The target was a lysozyme inhibitor LprI-like N-terminal domain-containing protein from Alphaproteobacteria.

Target sequence: MRGLLVAALILPWPAMAQNLVFDIAPVETCLATGGGQMCPGLAAEACINATSDGYTTVGMGACTDYERAVWDRWLNEEYQALMIKLKAQDAEAMSYAPKQADALREMQRAWIGFRDAKCAYVASQWGGGTGAGPASVSCHLHETASQLFYLQSSQFGE

Starting minibinder: MDFGIPPELRAHARRFLRNAFAAWRKANGYSGPPTPEQVEAFYDSDPGRFFEAHYRHLFEAQGVFLTHEDFRELQRELLR

Modelled complex:
């Protein structure tokens, strides 16, 4: 499956290379104090700094992938909650009104395609060198965080 | 040149970059004062390329759009 090959590009780095010192707390604290779009990447950076050989390609990739996975979980949670809310609103709307839940699903599907393509383009700029993997994972992290912020901020009334 | 980067983000970037440069120098067996040639070689290294990829996203989130050459100049300045 071609989708599985794309997912493999974001799989966790091989465990043989790292005893990671990862904690999401730097991001959570940053968000709680109003840091907003400055917060993505802080836990990856802390992990890189705290991990023996963290500044290697493997260390940078693995630390960044751990934080990316947290943003991915947060985005999926927000998307599901928003989908439930919009389906309820659509059920109350006039029959000719556009279905918000359909529009959200369509937008998110397109965004996944864009994210994958953008991050593949970003990785390609490094000529297939060992640094391409960490660059792709960092791209996925930041795109996912940005999309979460968008979903959180785009709702009328909340 | 500050490129319009918010001061707190620039300070975070400098700290990360200096740590990455020091680790890269150690991994390559460098022990004397850093040289301009090392700074240029670091830009093309895995950690140097990671810095650009990672901080490009953060800068763009703040409306700051740098070219690859802008990043090379930024790295020269931050590693002075």
């Amino acid at each position: 499956m071609r989708g599985l090959l794309v997912a493999a590009l974001i799989l966790p780095w091989p465990a043989m290379a790292q005893n990671l010192v990862f904690d999401i707390a730097p991001v959570e604290t940053c968000l709680a104090t109003g840091g907003g779009q400055m917060c993505p990447g802080l836990a990856a950076e802390a992990c890189i700094n705290a991990t023996s050989d963290g500044y290697t390609t493997v260390g940078m990739g693995a630390c960044t992938d751990y934080e990316r996975a947290v943003w991915d979980r947060w985005l999926n949670e927000e998307y599901q909650a928003l989908m439930i809310k919009l389906k309820a609103q659509d059920a109350e709307a006039m029959s000719y009104a556009p279905k918000q839940a359909d529009a959200l699903r369509e937008m998110q599907r397109a965004w996944i395609g864009f994210r994958d393509a953008k991050c593949a383009y970003v990785a390609s700029q490094w000529g297939g060198g060992t640094g391409a993997g960490p660059a792709s994972v960092s791209c996925h992290l930041h795109e996912t965080a940005s999309q979460l912020f968008y979903l959180q901020s785009s709702q009328f009334g909340e | 040149m500050d490129f319009g980067i918010p001061p707190e983000l620039r300070a975070h970037a400098r700290r990360f970059l200096r740590n990455a440069f020091a680790a890269w120098r150690k991994a390559n067996g460098y022990s004397g004062p850093p040289t301009p040639e090392q700074v240029e070689a670091f830009y093309d290294s895995d950690p140097g390329r990671f810095f650009e990829a990672h901080y490009r996203h953060l800068f763009e989130a703040q409306g700051v759009f740098l070219t690859h050459e802008d990043f090379r100049e930024l790295q020269r300045e931050l590693l002075r």

All structures and effects on binding below were predicted, so they are presumably reasonable guesses rather than measurements.

## Round 1

The binder substitutions Leu9Glu and Ala20Met in helix 1, with Gln62Tyr in helix 3, ranked worse than the starting design. Leu9 had rested against target Met38, which glutamate only grazed, plausibly because a charge suits that greasy side chain poorly. Met20 and Tyr62 kept their predecessors' partners, target Tyr55 and Met38, while binder His54 and Leu58 lost interactions with target His142.

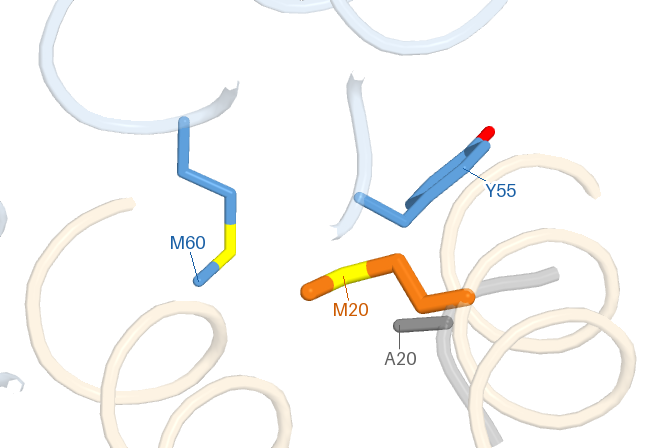
Ala20Met beside target Tyr55 and Met60, with the old side chain gray, the new one orange and target residues blue. Throughout, dashed lines are the polar contacts of just the one model drawn; the description keeps to bonds found in a majority of the models.

## Round 2

Ala23Tyr in helix 1, with Asp46Asn and Arg49Leu in helix 3, left the ranking about unchanged and was not kept. Asn46 preserved aspartate's hydrogen bonds to target Thr57 and Thr130, though not the one to the Gly131 backbone. Tyr23 still lay against target Tyr55, and Leu49 against target Trp126. Retaining these partners may explain the tie.

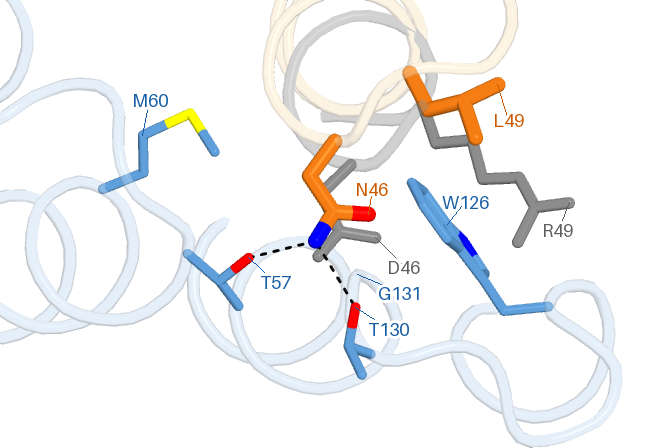
Asp46Asn and Arg49Leu with target Thr57, Trp126, Thr130 and Gly131.

## Round 3

With Asn19Arg in helix 1 and Pro47Ala in helix 3, the design ranked about level with the start, which remained the running best. Arg19 touched target Asn49 and Tyr55 but gave up asparagine's hydrogen bond to Asn49. Ala47 met target Met60 as proline had.

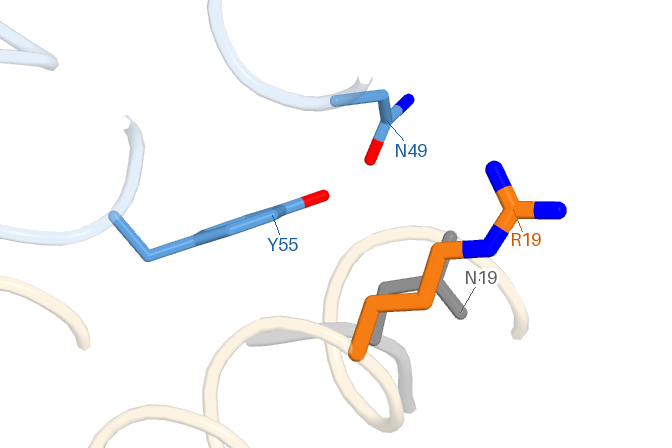
Asn19Arg next to target Asn49 and Tyr55.

## Round 4

Glu8Ala in helix 1 and Tyr55Phe in helix 3 ranked better and became the running best. Binder residue 8 only skimmed target Met38 in either form. Without its hydroxyl, binder residue 55 lost a hydrogen bond and most of its contact with target Glu45, against which binder His12 now settled. Removing Glu8 may have eased repulsion from that acidic residue, but neither substitution was tested alone.

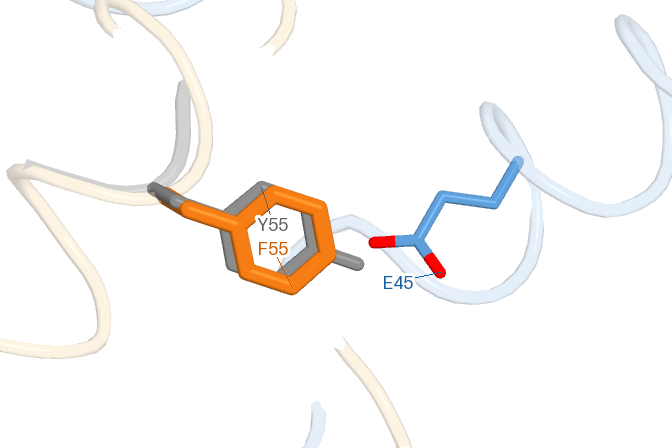
Binder Tyr55Phe beside target Glu45.

## Round 5

Ala20Arg and Asp46Met ranked far worse than the running best. The complex could not be modelled with confidence, so the new contacts were unknown. Methionine cannot reproduce Asp46's hydrogen bonds to target Thr57 and Thr130, and arginine may have been awkward where a small alanine had met target Tyr55. Either could have been responsible.

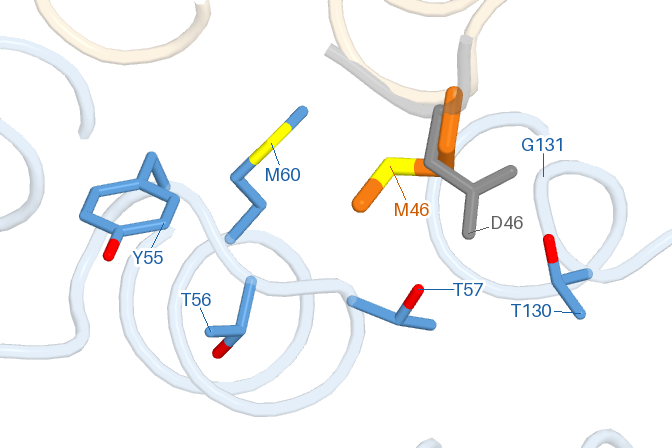
Asp46Met among target Thr57, Met60, Thr130 and Gly131.

## Round 6

Phe3Tyr in a loop, Asn19Gln in helix 1 and Asp70Gln in helix 4 together ranked better, and all were carried forward. Binder positions 3 and 70 had no consistent target contact before or after. The longer Gln19 lost the hydrogen bond to target Asn49 and only brushed Asn49 and Tyr55. Elsewhere, binder Ala53 gained contact with target Trp126, and binder Leu58 with target Met38. Contacts at the substituted positions did not explain the improvement.

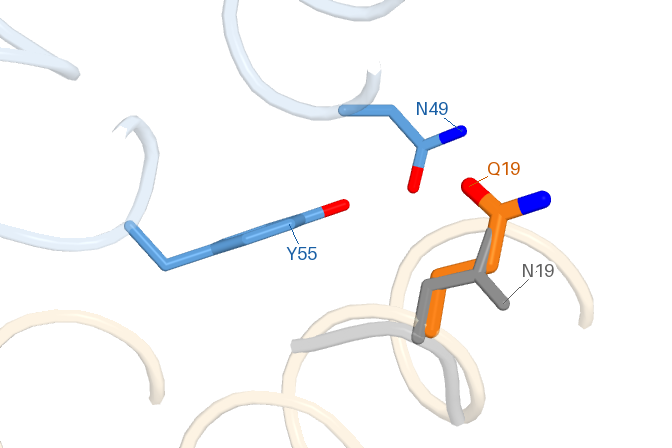
Asn19Gln with target Asn49 and Tyr55.

## Round 7

The pair Pro6Arg and Phe55Gln ranked far worse. Pro6, in a binder loop, had leaned on target Met38, which arginine scarcely reached. Gln55 stayed as marginal to target Glu45 as phenylalanine had been, but binder His12 lost its packing there. Giving up a rigid proline and an aromatic ring may have loosened the binder's own structure.

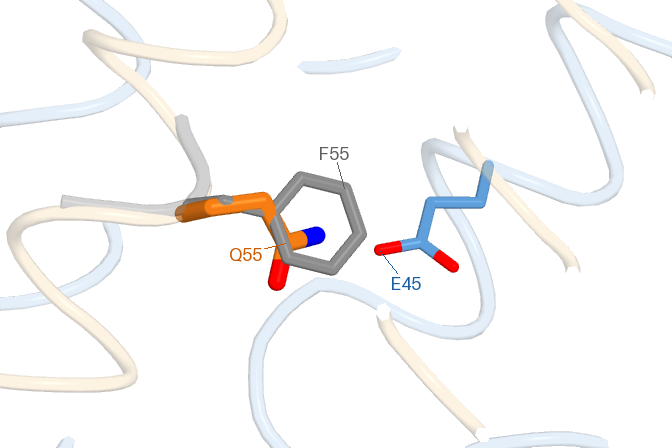
Binder Phe55Gln near target Glu45.

## Round 8

Ala27Arg in helix 1, Thr35Asp in a loop and the reversion Phe55Tyr also ranked far worse. Binder Tyr55 recovered its hydrogen bond to target Glu45, Arg27 newly reached target Thr56, and position 35 still made no lasting contact. Binder Pro47 slipped off target Tyr55, and binder Leu58 off target Met38. The restored hydrogen bond did not rescue this combination, though the cause of the drop remained unclear.

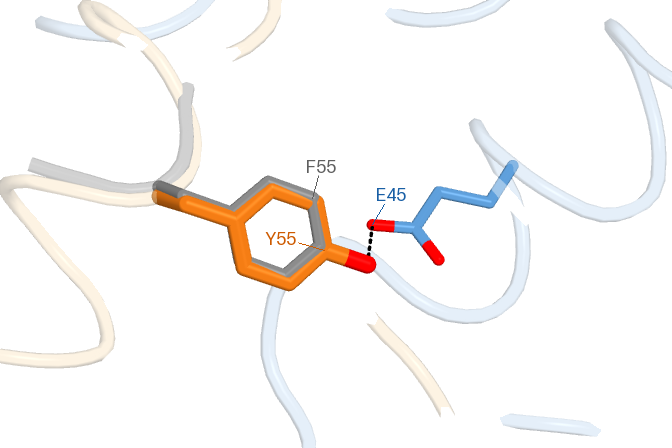
Binder Phe55Tyr and target Glu45.

## Round 9

Combining Gln19Glu with Phe50Asn and Ala61Lys in helix 3 gave a design that ranked far worse. Phe50 had nestled among target Ile48, Met60 and Pro134. The small, polar Asn50 hydrogen-bonded to target Thr57 and kept Met60, but left Ile48 and Pro134. Lys61 exchanged alanine's contact with target Gln37 for a hydrogen bond to Ser146, while Glu19 remained peripheral. The new polar bonds probably could not replace the lost hydrophobic packing.

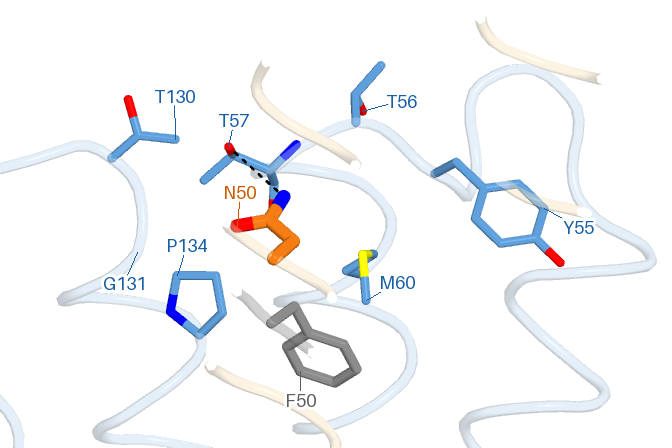
Phe50Asn amid target Thr57, Met60 and Pro134.

## Round 10

Phe16Leu in helix 1, with Leu58Ala and Ala61Val in helix 3, ranked far worse. Leu16 kept target Glu45 but no longer reached target Tyr55, and Ala58 lost leucine's contacts with target Met38 and His142. Val61 still met target Gln37. Shrinking the hydrophobic side chains at 16 and 58 probably left gaps, although the added bulk at 61 could also have hurt.

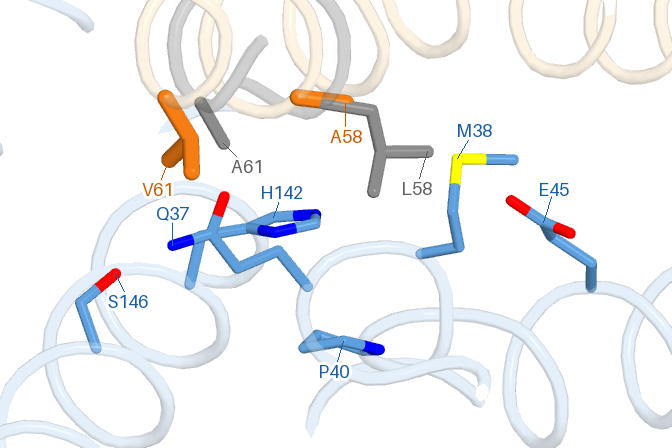
Leu58Ala and Ala61Val with target Gln37, Met38 and His142.

## Round 11

On its own, Phe50Leu ranked far worse. Leucine held on to target Met60 and Pro134 but fell short of Ile48, and binder His12, Pro47 and Ala53 also lost contacts. Hydrophobicity alone seemed insufficient here, suggesting that the site needed the reach and flat shape of the ring.

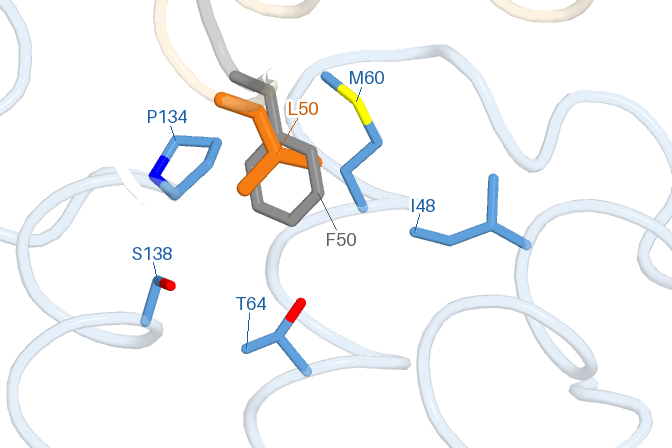
Phe50Leu with target Ile48, Met60 and Pro134.

## Round 12

Asp46Asn, this time paired with Arg49Ala, ranked far worse. Asn46 kept the hydrogen bonds to target Thr57 and Thr130 and added bonds to the Thr130 and Gly131 backbone. Ala49 still touched target Trp126 and gained Gly131, but binder His54 lost its hydrogen bond to target Ser138. Since Asn46 had been tolerated alongside Leu49 in round 2, position 49 may need a sizeable side chain against the tryptophan, though the backgrounds differed.

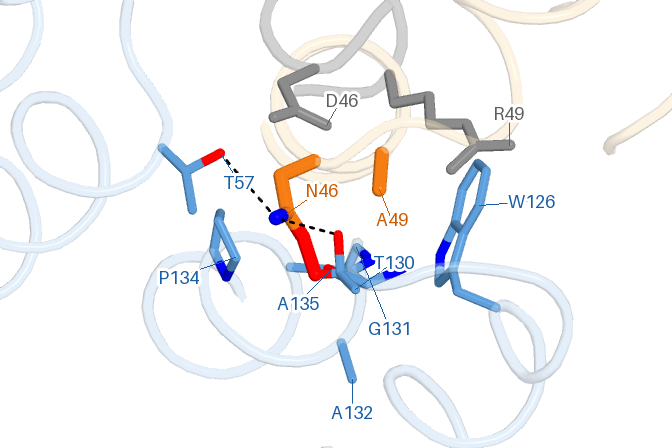
Asp46Asn and Arg49Ala by target Thr57, Trp126, Thr130 and Gly131.

## Round 13

The design carrying Phe50Met and Leu58Gln ranked far worse. Flexible methionine reached target Met60 and Pro134 but missed Ile48, as leucine and asparagine had. Gln58 traded nonpolar contact with target Met38 and His142 for a hydrogen bond to the target's Pro40 backbone. Both changes removed packing, and either may have contributed.

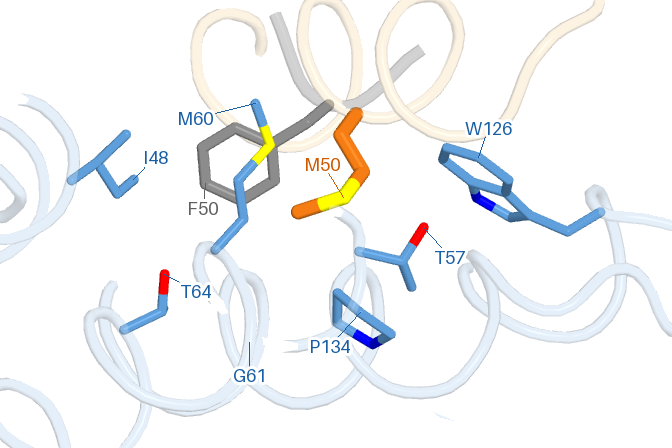
Phe50Met with target Ile48, Met60 and Pro134.

## Round 14

Leu9Phe, Ala20Asp and Ala53Arg ranked far worse, and no reliable binding arrangement emerged. Previously, Leu9 had grazed target Met38, Ala20 had met target Tyr55, and Ala53 had sat against target Trp126 and Ala135. Replacing closely fitted alanines with charged groups could have caused crowding or buried a charge, but the effects could not be separated.

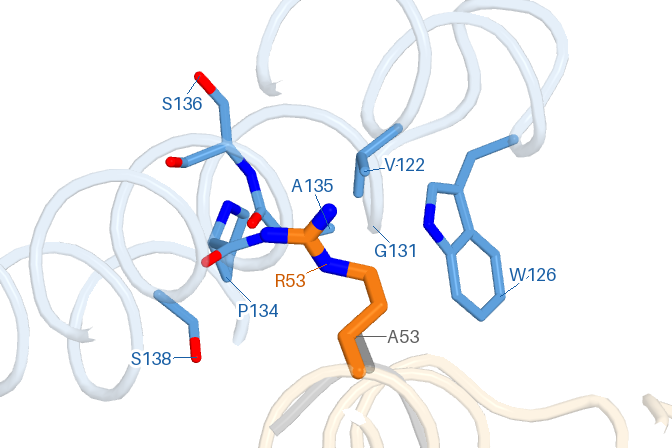
Ala53Arg laid onto the earlier design's pose, near target Trp126, Pro134 and Ala135.

## Round 15

The single substitution Ala61Met ranked far worse. Methionine touched target Gln37 just as alanine had, while binder His12 lost target Leu42 and binder Ala53 lost target Trp126. The contacts offered no clear local cause. Lysine and valine had also appeared here in much poorer designs, so extra bulk may disturb how helix 3 sits.

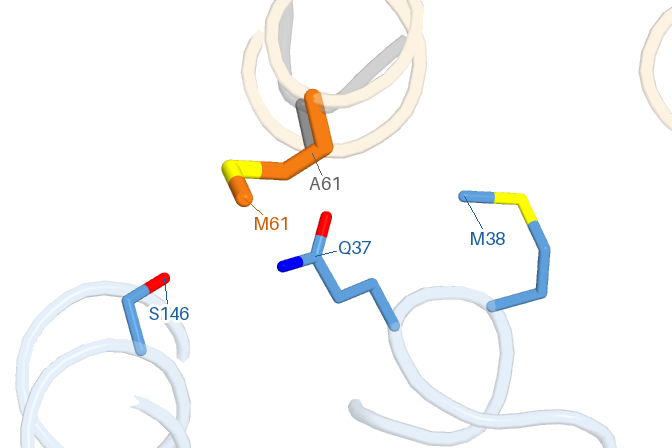
Ala61Met beside target Gln37, Met38 and Ser146.

## Round 16

His12Arg, alone in helix 1, ranked better and was kept. Histidine had lain against target Leu42 and Glu45, hydrogen-bonding to the latter. Arginine retained Leu42, formed a salt bridge with Glu45 and hydrogen-bonded to the target backbone at Met38 and Pro40. Its long, positive side chain apparently suited an acid flanked by a loop offering backbone carbonyls. Binder Phe16 also gained target Ile48, and binder Gln19 hydrogen-bonded to target Tyr55, although some helix 3 contacts were lost.

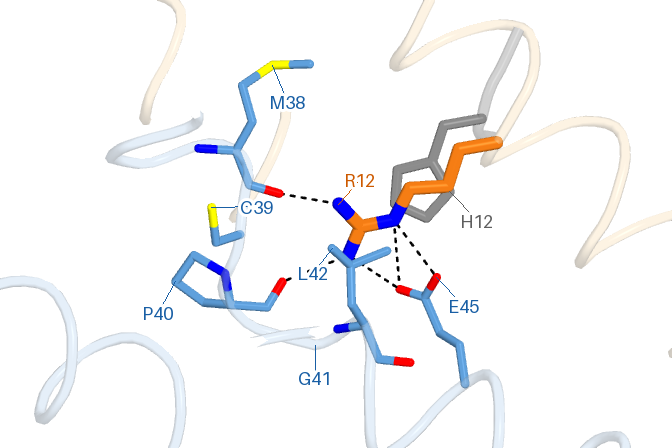
His12Arg with target Met38, Pro40, Leu42 and Glu45.

## The final design and what the target favors

The round 16 design was the best overall, ranking far better than the start with a confidently predicted interface. It carried Phe3Tyr, Glu8Ala, His12Arg, Asn19Gln, Tyr55Phe and Asp70Gln.

Final sequence: MDYGIPPALRARARRFLRQAFAAWRKANGYSGPPTPEQVEAFYDSDPGRFFEAHFRHLFEAQGVFLTHEQFRELQRELLR

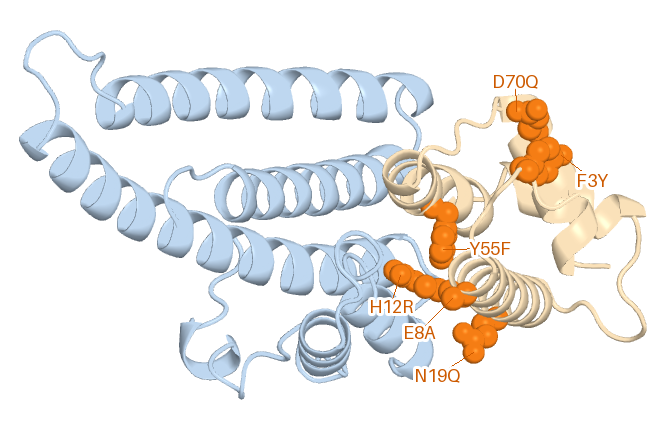
The whole final complex, with the target pale blue, the binder pale orange and side chains that differ from the start as orange spheres.

The predictions favored an interface carried by binder helices 1 and 3. The clearest preferences, each from a lone substitution, were arginine at 12 facing target Glu45 and the nearby loop, phenylalanine at 50 spanning target Ile48, Met60 and Pro134, and a small alanine at 61 beside target Gln37.

Combined substitutions suggested, less firmly, keeping Phe16 against target Tyr55, Leu58 against target His142, a hydrogen-bonding residue at 46 for target Thr57 and Thr130, and a substantial side chain at 49 against target Trp126. Binder His54, never varied, hydrogen-bonded to target Glu45 and Ser138 in the final model.

The predictions argued against shrinking the large hydrophobic residues, enlarging position 61 and, tentatively, placing charges at 20 or 53. Designs that traded nonpolar packing at 50 or 58 for a new hydrogen bond ranked far worse.